A nanobody against an Acinetobacter DUF2218 protein

A phenylalanine on a loop was the most distinctive residue of this site, its aromatic ring surrounded by binder side chains. It belonged to the target, a DUF2218 domain-containing protein from Acinetobacter.

Target sequence: MMSTALIPTFQAERMTKRLVKHWEHKFPVQKTDLYHEIQMPTALVRLTPLDEHLQVEIKILQPDVNIIQLQKVVIDHLERMSHQTLTAQWQ

Starting nanobody: QVQLQESGGGLVQAGGSLRLSCTYSGQTSSIAIFGWFRQAPGKERETVATIIVANDATQYADAVKGRFTISRDNAKDTVYLEMNSLKPEDTAVYYCASISRVSGTAFVKNWGQGTQVTVSS

Modelled complex:
């Protein structure tokens, strides 16, 4: 199960770095030239910073994970990292 | 497309105030966020302040917190930057910017031409 949000922002790179820094102590993080992927036991959270927005992808690895709750957790953390209320539309 | 035009720049003494305006036009209903940016000679362009259209949530660079205020007047299609307690370090070309959602997966960033602010000691 996969869910994606595109978050318009001028600070996609900064938000990504801050969230990765916050979670790298708990979870492995895979970094490529394009994205950071936070590898939780139950889900993958991928952050792709672009010039006009941040792309957030969540892939559920286990069927008992509440994706709505995980979406909220990710957005709440990104709001703290940016000091700004964000708008996200999940698909 | 969205067009942005800045005005209100100029020369001001340290401690003074200026109000920058950014008038926007075109397909403005798709705009998700506005920002003010600045670029001093020999430096990279940096964020000064942003405002989200949907909820008017604001964010400021640390260097300007408490001195600068971003706001918008949708009736006048204008975004403002109120600058108080100006310092020589605030000297820069100031740019207005917007990000618009043009489809579910596509965004467009637009820039104004810039307005010079010079703060003399």
């Amino acid at each position: 199960m996969m869910s994606t949000a595109l978050i318009p922002t001028f600070q996609a790179e900064r938000m990504t770095k801050r969230l990765v820094k916050h979670w790298e102590h708990k979870f492995p993080v895979q970094k490529t030239d394009l994205y950071h992927e936070i590898q939780m036991p139950t889900a993958l959270v991928r952050l792709t910073p672009l010039d006009e927005h941040l792309q957030v992808e969540i892939k559920i690895l286990q069927p008992d994970v509440n994706i709505i709750q995980l979406q909220k957790v990710v957005i709440d953390h990104l709001e703290r990292m940016s000091h700004q209320t964000l708008t996200a539309q999940w698909q | 497309q969205v067009q942005l035009q800045e005005s209100g720049g100029g020369l001001v003494q340290a401690g003074g105030s200026l109000r920058l305006s950014c008038t926007y036009s075109g397909q403005t209903s798709s705009i998700a966020i506005f920002g003010w940016f600045r670029q001093a000679p020999g430096k990279e362009r940096e964020t000064v302040a942003t405002i989200i259209v949907a909820n008017d949530a604001t964010q400021y660079a640390d260097a300007v917190k408490g001195r600068f205020t971003i706001s918008r007047d949708n009736a006048k299609d204008t975004v403002y930057l109120e600058m108080n307690s100006l310092k020589p370090e605030d000297t820069a070309v100031y740019y207005c910017a917007s990000i618009s959602r043009v489809s579910g997966t596509a965004f467009v960033k637009n820039w104004g031409q810039g307005t010079q602010v010079t703060v003399s000691s």

Nothing here was measured, and every structure and effect is a prediction. Residues are numbered sequentially along each chain, not by an antibody scheme.

At the start, that ring, target Phe10, lay against binder Ile33 in CDR1, Phe37 in the framework, Thr50 in CDR2, and Ala97, Ile99 and Lys109 in CDR3. CDR2 also met target Gln84, while CDR3 reached the target strand carrying Leu6 and Pro8. Each mutant was made from the best design so far and compared with it.

The first mutation, Phe107→Trp, enlarged a CDR3 ring that rested on target Leu6, Pro8, Glu52 and His53. Against the starting design, the mutant was predicted to be far worse. No reliable binding arrangement emerged, possibly because the larger indole could not fit where the phenyl ring had sat.

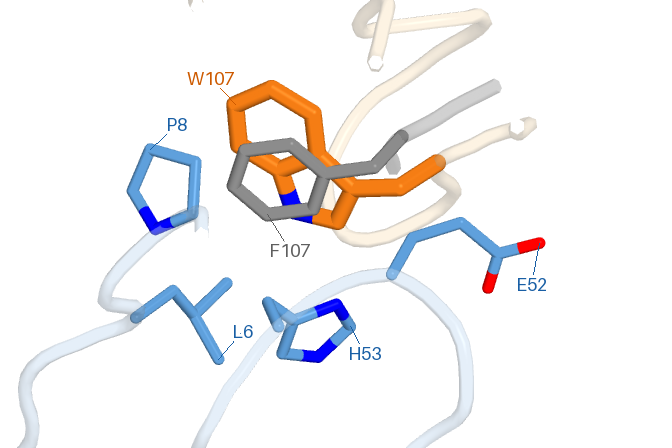
Binder Phe107→Trp, with the old side chain gray, the new one orange, and target Leu6, Pro8, Glu52 and His53 blue. Only one of the repeated predictions is pictured each time, with dashes for its possible hydrogen bonds; the text goes by what most predictions agree on, which may be fewer bonds.

Arg101→Ser shortened a CDR3 residue that only grazed target Leu6, Pro8 and Gln89. With this mutation, the binder's predicted hold loosened. Serine made no steady target contact, although binder Ile33 gained one with target Thr9. The long arginine may have helped cover the edge of the site or support its own loop.

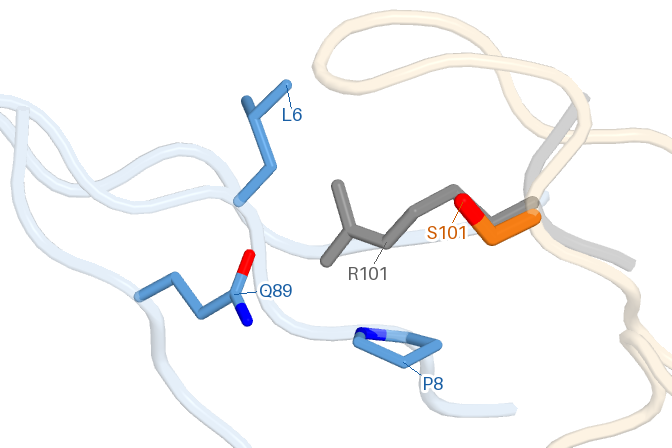
Binder Arg101→Ser beside target Leu6, Pro8 and Gln89.

Ala97→Gln replaced a CDR3 methyl group that touched target Phe10. The substitution sharply reduced predicted affinity and left the binder's placement uncertain. A longer, polar side chain probably had neither room nor hydrogen-bond partners beside the ring.

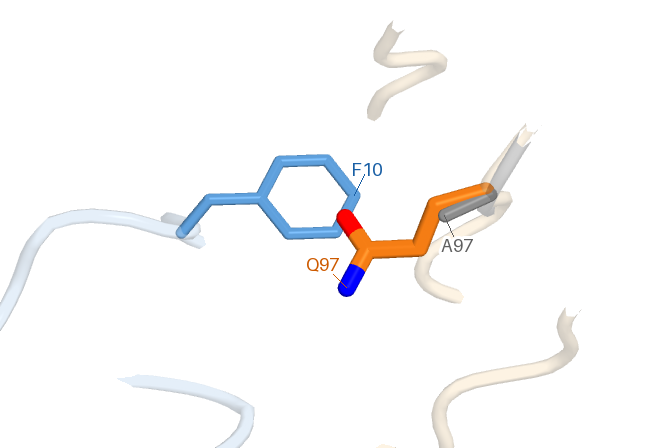
Binder Ala97→Gln, overlaid on the earlier design's pose, with target Phe10.

Ile99→Arg put a charge where CDR3 met target Thr9, Phe10 and Glu52. The thing to know is that it greatly weakened the modelled interaction. No dependable complex was found. Pairing with the target glutamate might have looked attractive, but isoleucine's nonpolar shape apparently mattered more.

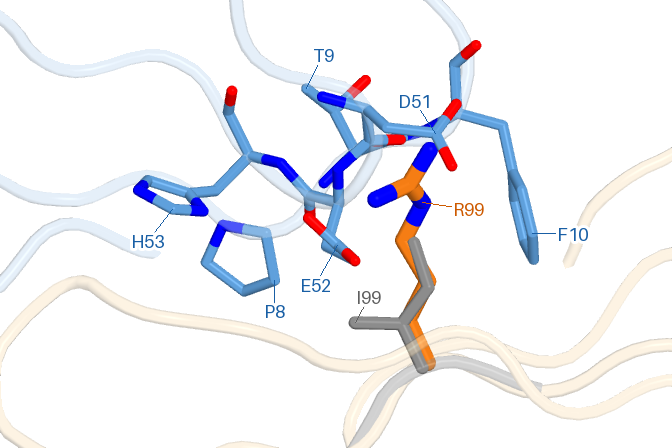
Binder Ile99→Arg, overlaid on the earlier pose, near target Thr9, Phe10, Asp51 and Glu52.

Val108→Tyr altered a CDR3 residue that just brushed target Glu52. Compared with the best design so far, the computed result was far worse, with no settled binding geometry. So faint a contact does not explain the loss; valine may have helped shape the loop.

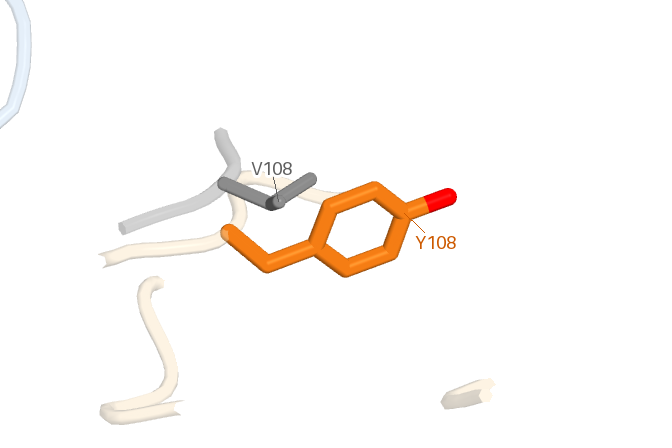
Binder Val108→Tyr, with no target residue close enough to be drawn.

Lys109→Arg kept the charge of a CDR3 residue that lay against target Phe10 and Asp51, forming a salt bridge with the aspartate and a hydrogen bond to its backbone. With arginine, the predicted hold loosened drastically, and the binder could not be placed with confidence. Charge alone seemed insufficient, and lysine's reach and compact tip probably mattered too.

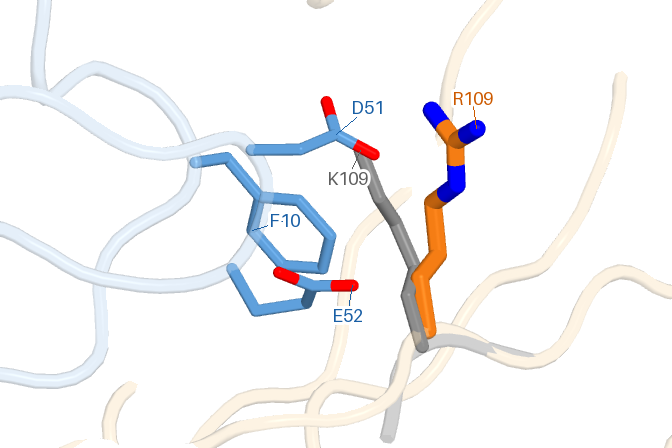
Binder Lys109→Arg, overlaid on the earlier pose, with target Phe10, Asp51 and Glu52.

Phe107→Met exchanged the binder ring over target Leu6, Pro8, Glu52 and His53 for a flexible chain. The substitution greatly reduced expected affinity, leaving no trustworthy contacts to inspect. Methionine is hydrophobic too, but presumably could not reproduce a flat, rigid face.

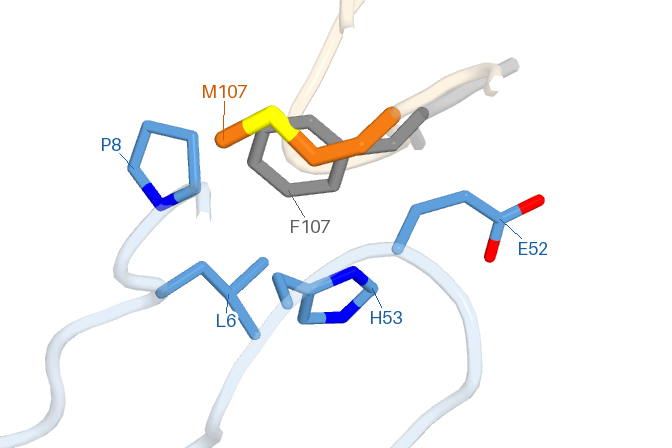
Binder Phe107→Met with target Leu6, Pro8, Glu52 and His53.

Ile33→Val trimmed a methyl group from a CDR1 residue touching target Phe10. The point to remember is that it strengthened the predicted interaction, so Val33 was carried forward. Valine kept the contact with target Phe10 and added Pro8, while binder Lys109 lost its packing against target Asp51. The smaller branched side chain may have let CDR1 settle closer to the target.

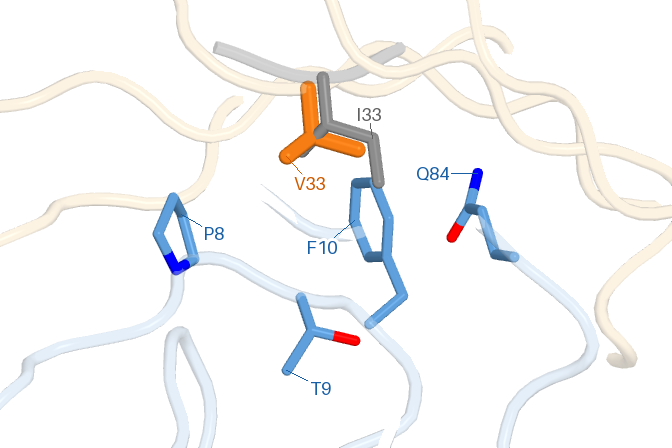
Binder Ile33→Val with target Pro8, Thr9, Phe10 and Gln84.

Thr50→Arg lengthened a CDR2 residue that hydrogen-bonded to target Gln84. Against the best design so far, now carrying Val33, the prediction was far worse. No convincing complex formed, perhaps because arginine was too long for the space between target Phe10 and Gln84.

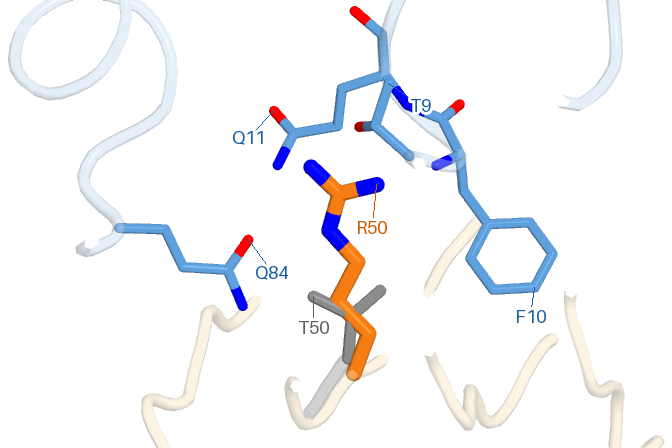
Binder Thr50→Arg, overlaid on the earlier pose, with target Thr9, Phe10, Gln11 and Gln84.

Phe107→Leu put a branched aliphatic group in place of the binder ring contacting target Leu6, Pro8, Glu52 and His53. With leucine, the modelled hold became much looser and the binding position unclear. Aromatic faces often stack well against proline and histidine, an advantage leucine probably forfeited.

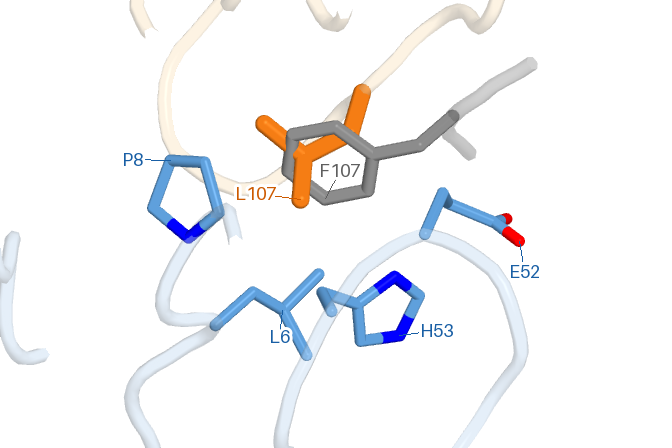
Binder Phe107→Leu with target Leu6, Pro8, Glu52 and His53.

Phe107→Lys brought a positive charge to the same binder position, whose target neighbours included Glu52. The substitution cut predicted affinity severely and gave no reliable arrangement. Any attraction to the glutamate apparently fell short of replacing the ring's packing.

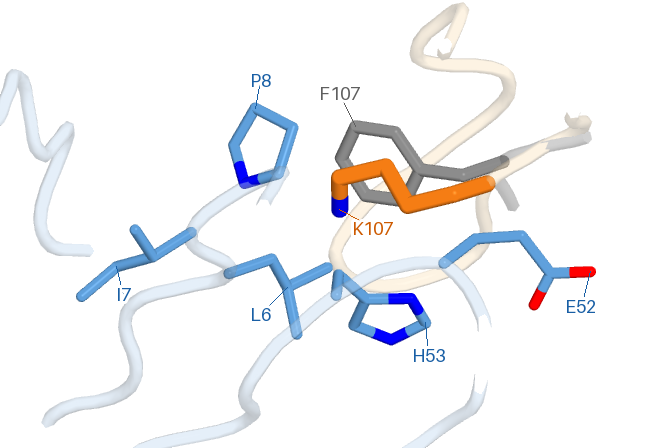
Binder Phe107→Lys, overlaid on the earlier pose, near target Leu6, Pro8, Glu52 and His53.

Ile99→Pro changed the CDR3 residue lying against target Thr9, Phe10 and Glu52. The thing to know is that it weakened the computed interaction greatly, leaving the complex ill defined. Proline has less reach and restricts the backbone, and either could have spoiled the fit.

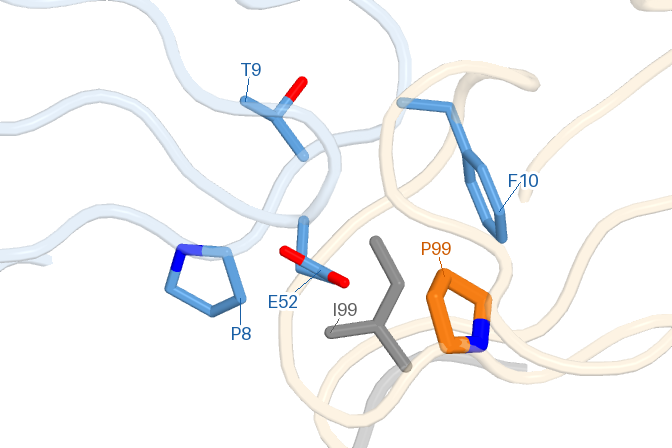
Binder Ile99→Pro, overlaid on the earlier pose, with target Pro8, Thr9, Phe10 and Glu52.

Ile99→Val removed just a methyl group from that same contact with target Thr9, Phe10 and Glu52. Relative to the best design so far, it was predicted to be far worse, and no secure placement was found. The trim that had helped at binder position 33 failed here, suggesting that this space needed isoleucine's full length.

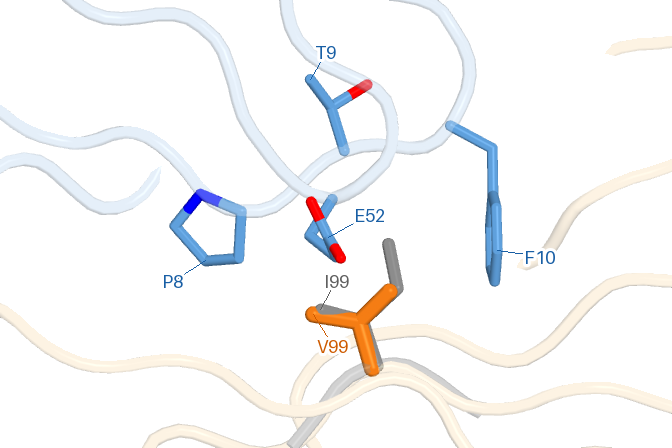
Binder Ile99→Val with target Pro8, Thr9, Phe10 and Glu52.

Thr50→Tyr retained a hydroxyl at the CDR2 position that hydrogen-bonded to target Gln84. With tyrosine, the expected hold loosened greatly, and the binder had no clear resting place. Like arginine, it was probably too large, and its hydroxyl would have sat far from threonine's.

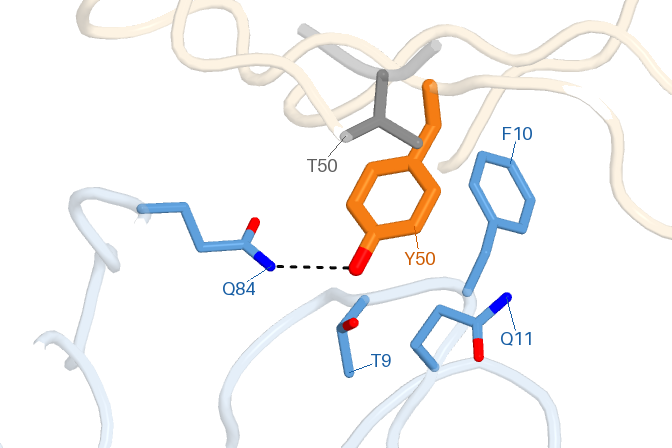
Binder Thr50→Tyr with target Thr9, Phe10, Gln11 and Gln84.

Phe107→Thr placed a small polar residue where the binder covered target Leu6, Pro8, Glu52 and His53. The substitution reduced modelled affinity steeply and produced no credible complex. Taken with the other replacements here, it suggested a need for both the size and the flatness of a phenyl ring.

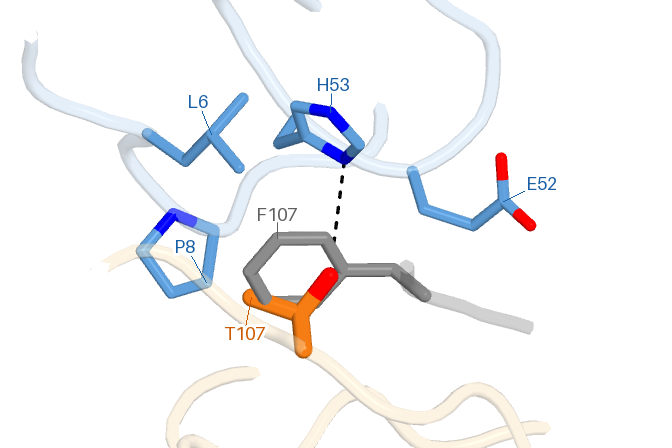
Binder Phe107→Thr with target Leu6, Pro8, Glu52 and His53.

Gly35→Tyr added a ring at a CDR1 position in faint contact with target Phe10. What matters is that it made the predicted interaction much weaker, with no well-defined geometry. Glycine's lack of a side chain may have been what left room for the target's ring.

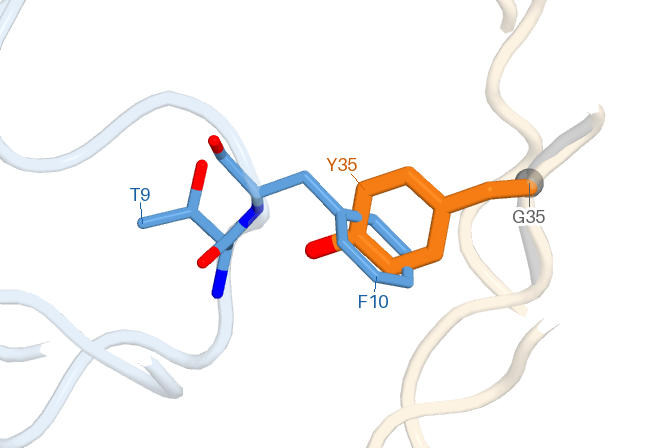
Binder Gly35→Tyr, overlaid on the earlier pose, with target Thr9 and Phe10.

Ser98→Lys lengthened a CDR3 residue that only skimmed target Phe10. Set against the best design so far, the computed outcome was far worse, and the binding mode was uncertain. The contacts offer little explanation, though a disturbed loop is possible.

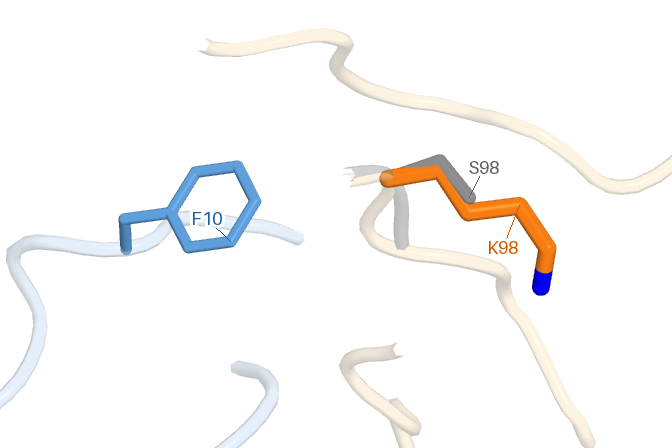
Binder Ser98→Lys, overlaid on the earlier pose, with target Phe10.

Ile52→Val shortened a CDR2 side chain resting on target Gln84 and Leu86. With valine, the predicted hold loosened sharply. It still touched target Gln84 but no longer reached Leu86, and the hydrogen bonds to Gln84 from binder Thr50 and the backbone of binder Ala57 both disappeared. Isoleucine probably braced CDR2 where those bonds could form.

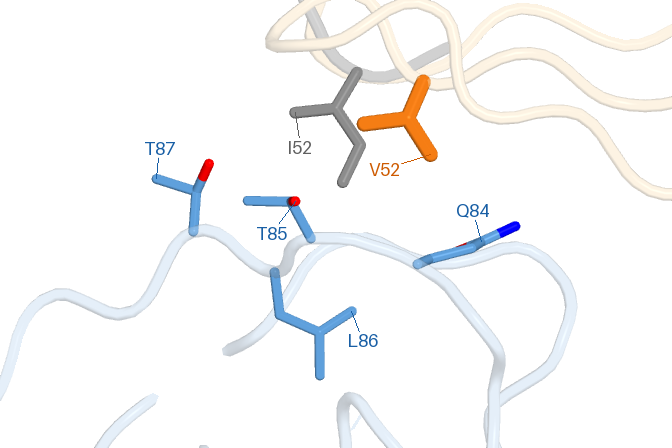
Binder Ile52→Val with target Gln84, Thr85, Leu86 and Thr87.

Thr105→Arg put a long, charged side chain at a CDR3 position touching target Leu6. The substitution enhanced predicted affinity and was kept. Arginine lay against the same leucine and showed no new salt bridge or hydrogen bond, so the contacts do not explain the gain. Its aliphatic stem may have covered the leucine better while the charge stayed in solvent.

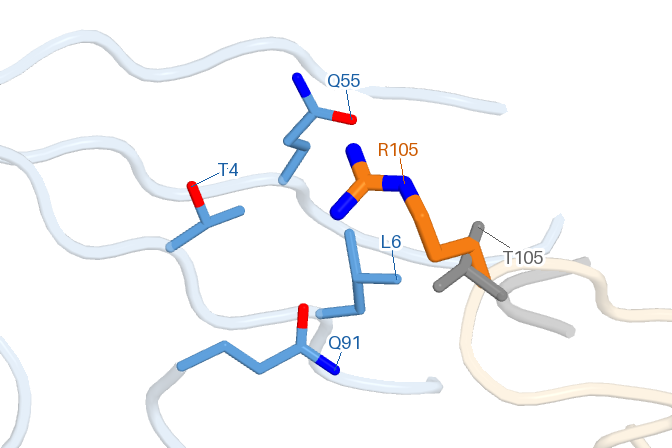
Binder Thr105→Arg with target Thr4, Leu6, Gln55 and Gln91.

The best design overall was Ile33→Val + Thr105→Arg. It was predicted to be far better than the start, with a confidently modelled interface.

Final nanobody: QVQLQESGGGLVQAGGSLRLSCTYSGQTSSIAVFGWFRQAPGKERETVATIIVANDATQYADAVKGRFTISRDNAKDTVYLEMNSLKPEDTAVYYCASISRVSGRAFVKNWGQGTQVTVSS

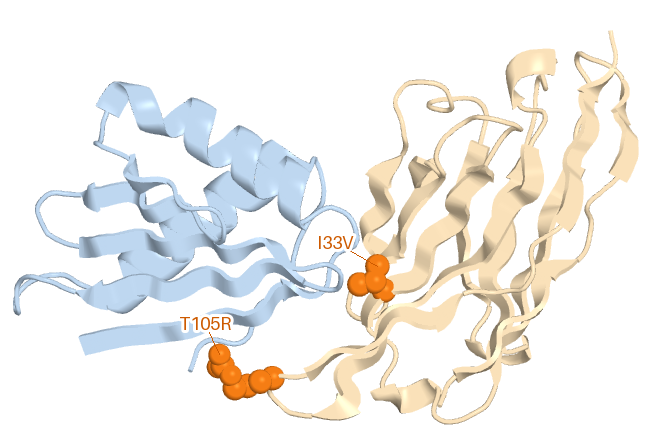
The whole final complex, with the target pale blue, the binder pale orange, and binder Val33 and Arg105 as orange spheres.

The predictions favored a close-fitting, largely nonpolar pocket around target Phe10, lined by binder Val33, Phe37, Thr50, Ala97, Ile99 and Lys109. Valine was preferred to isoleucine at binder position 33 and the reverse held at 99, while 35, 50 and 97 did best left small. At the rim, lysine was favored over arginine for the salt bridge to target Asp51.

On one flank, the predictions favored binder Phe107 over target Leu6, Pro8, Glu52 and His53, with the long Arg105 beside that leucine. On the other, they favored binder Ile52 spanning target Gln84 and Leu86, alongside hydrogen bonds to Gln84 from binder Thr50 and the Ala57 backbone. Binder Ala32, Phe37, Asn55, Ala57 and Gln59 also contacted the target, but were never varied.

The changes to avoid, by these predictions, were adding bulk around target Phe10, shortening binder Ile52 or Ile99, replacing binder Phe107, and trading fitted nonpolar packing for a charge near target Glu52. Even binder Gly35, Ser98, Arg101 and Val108, which hardly met the target, did better than the replacements tried, so light contact was no sign that a position was free to change.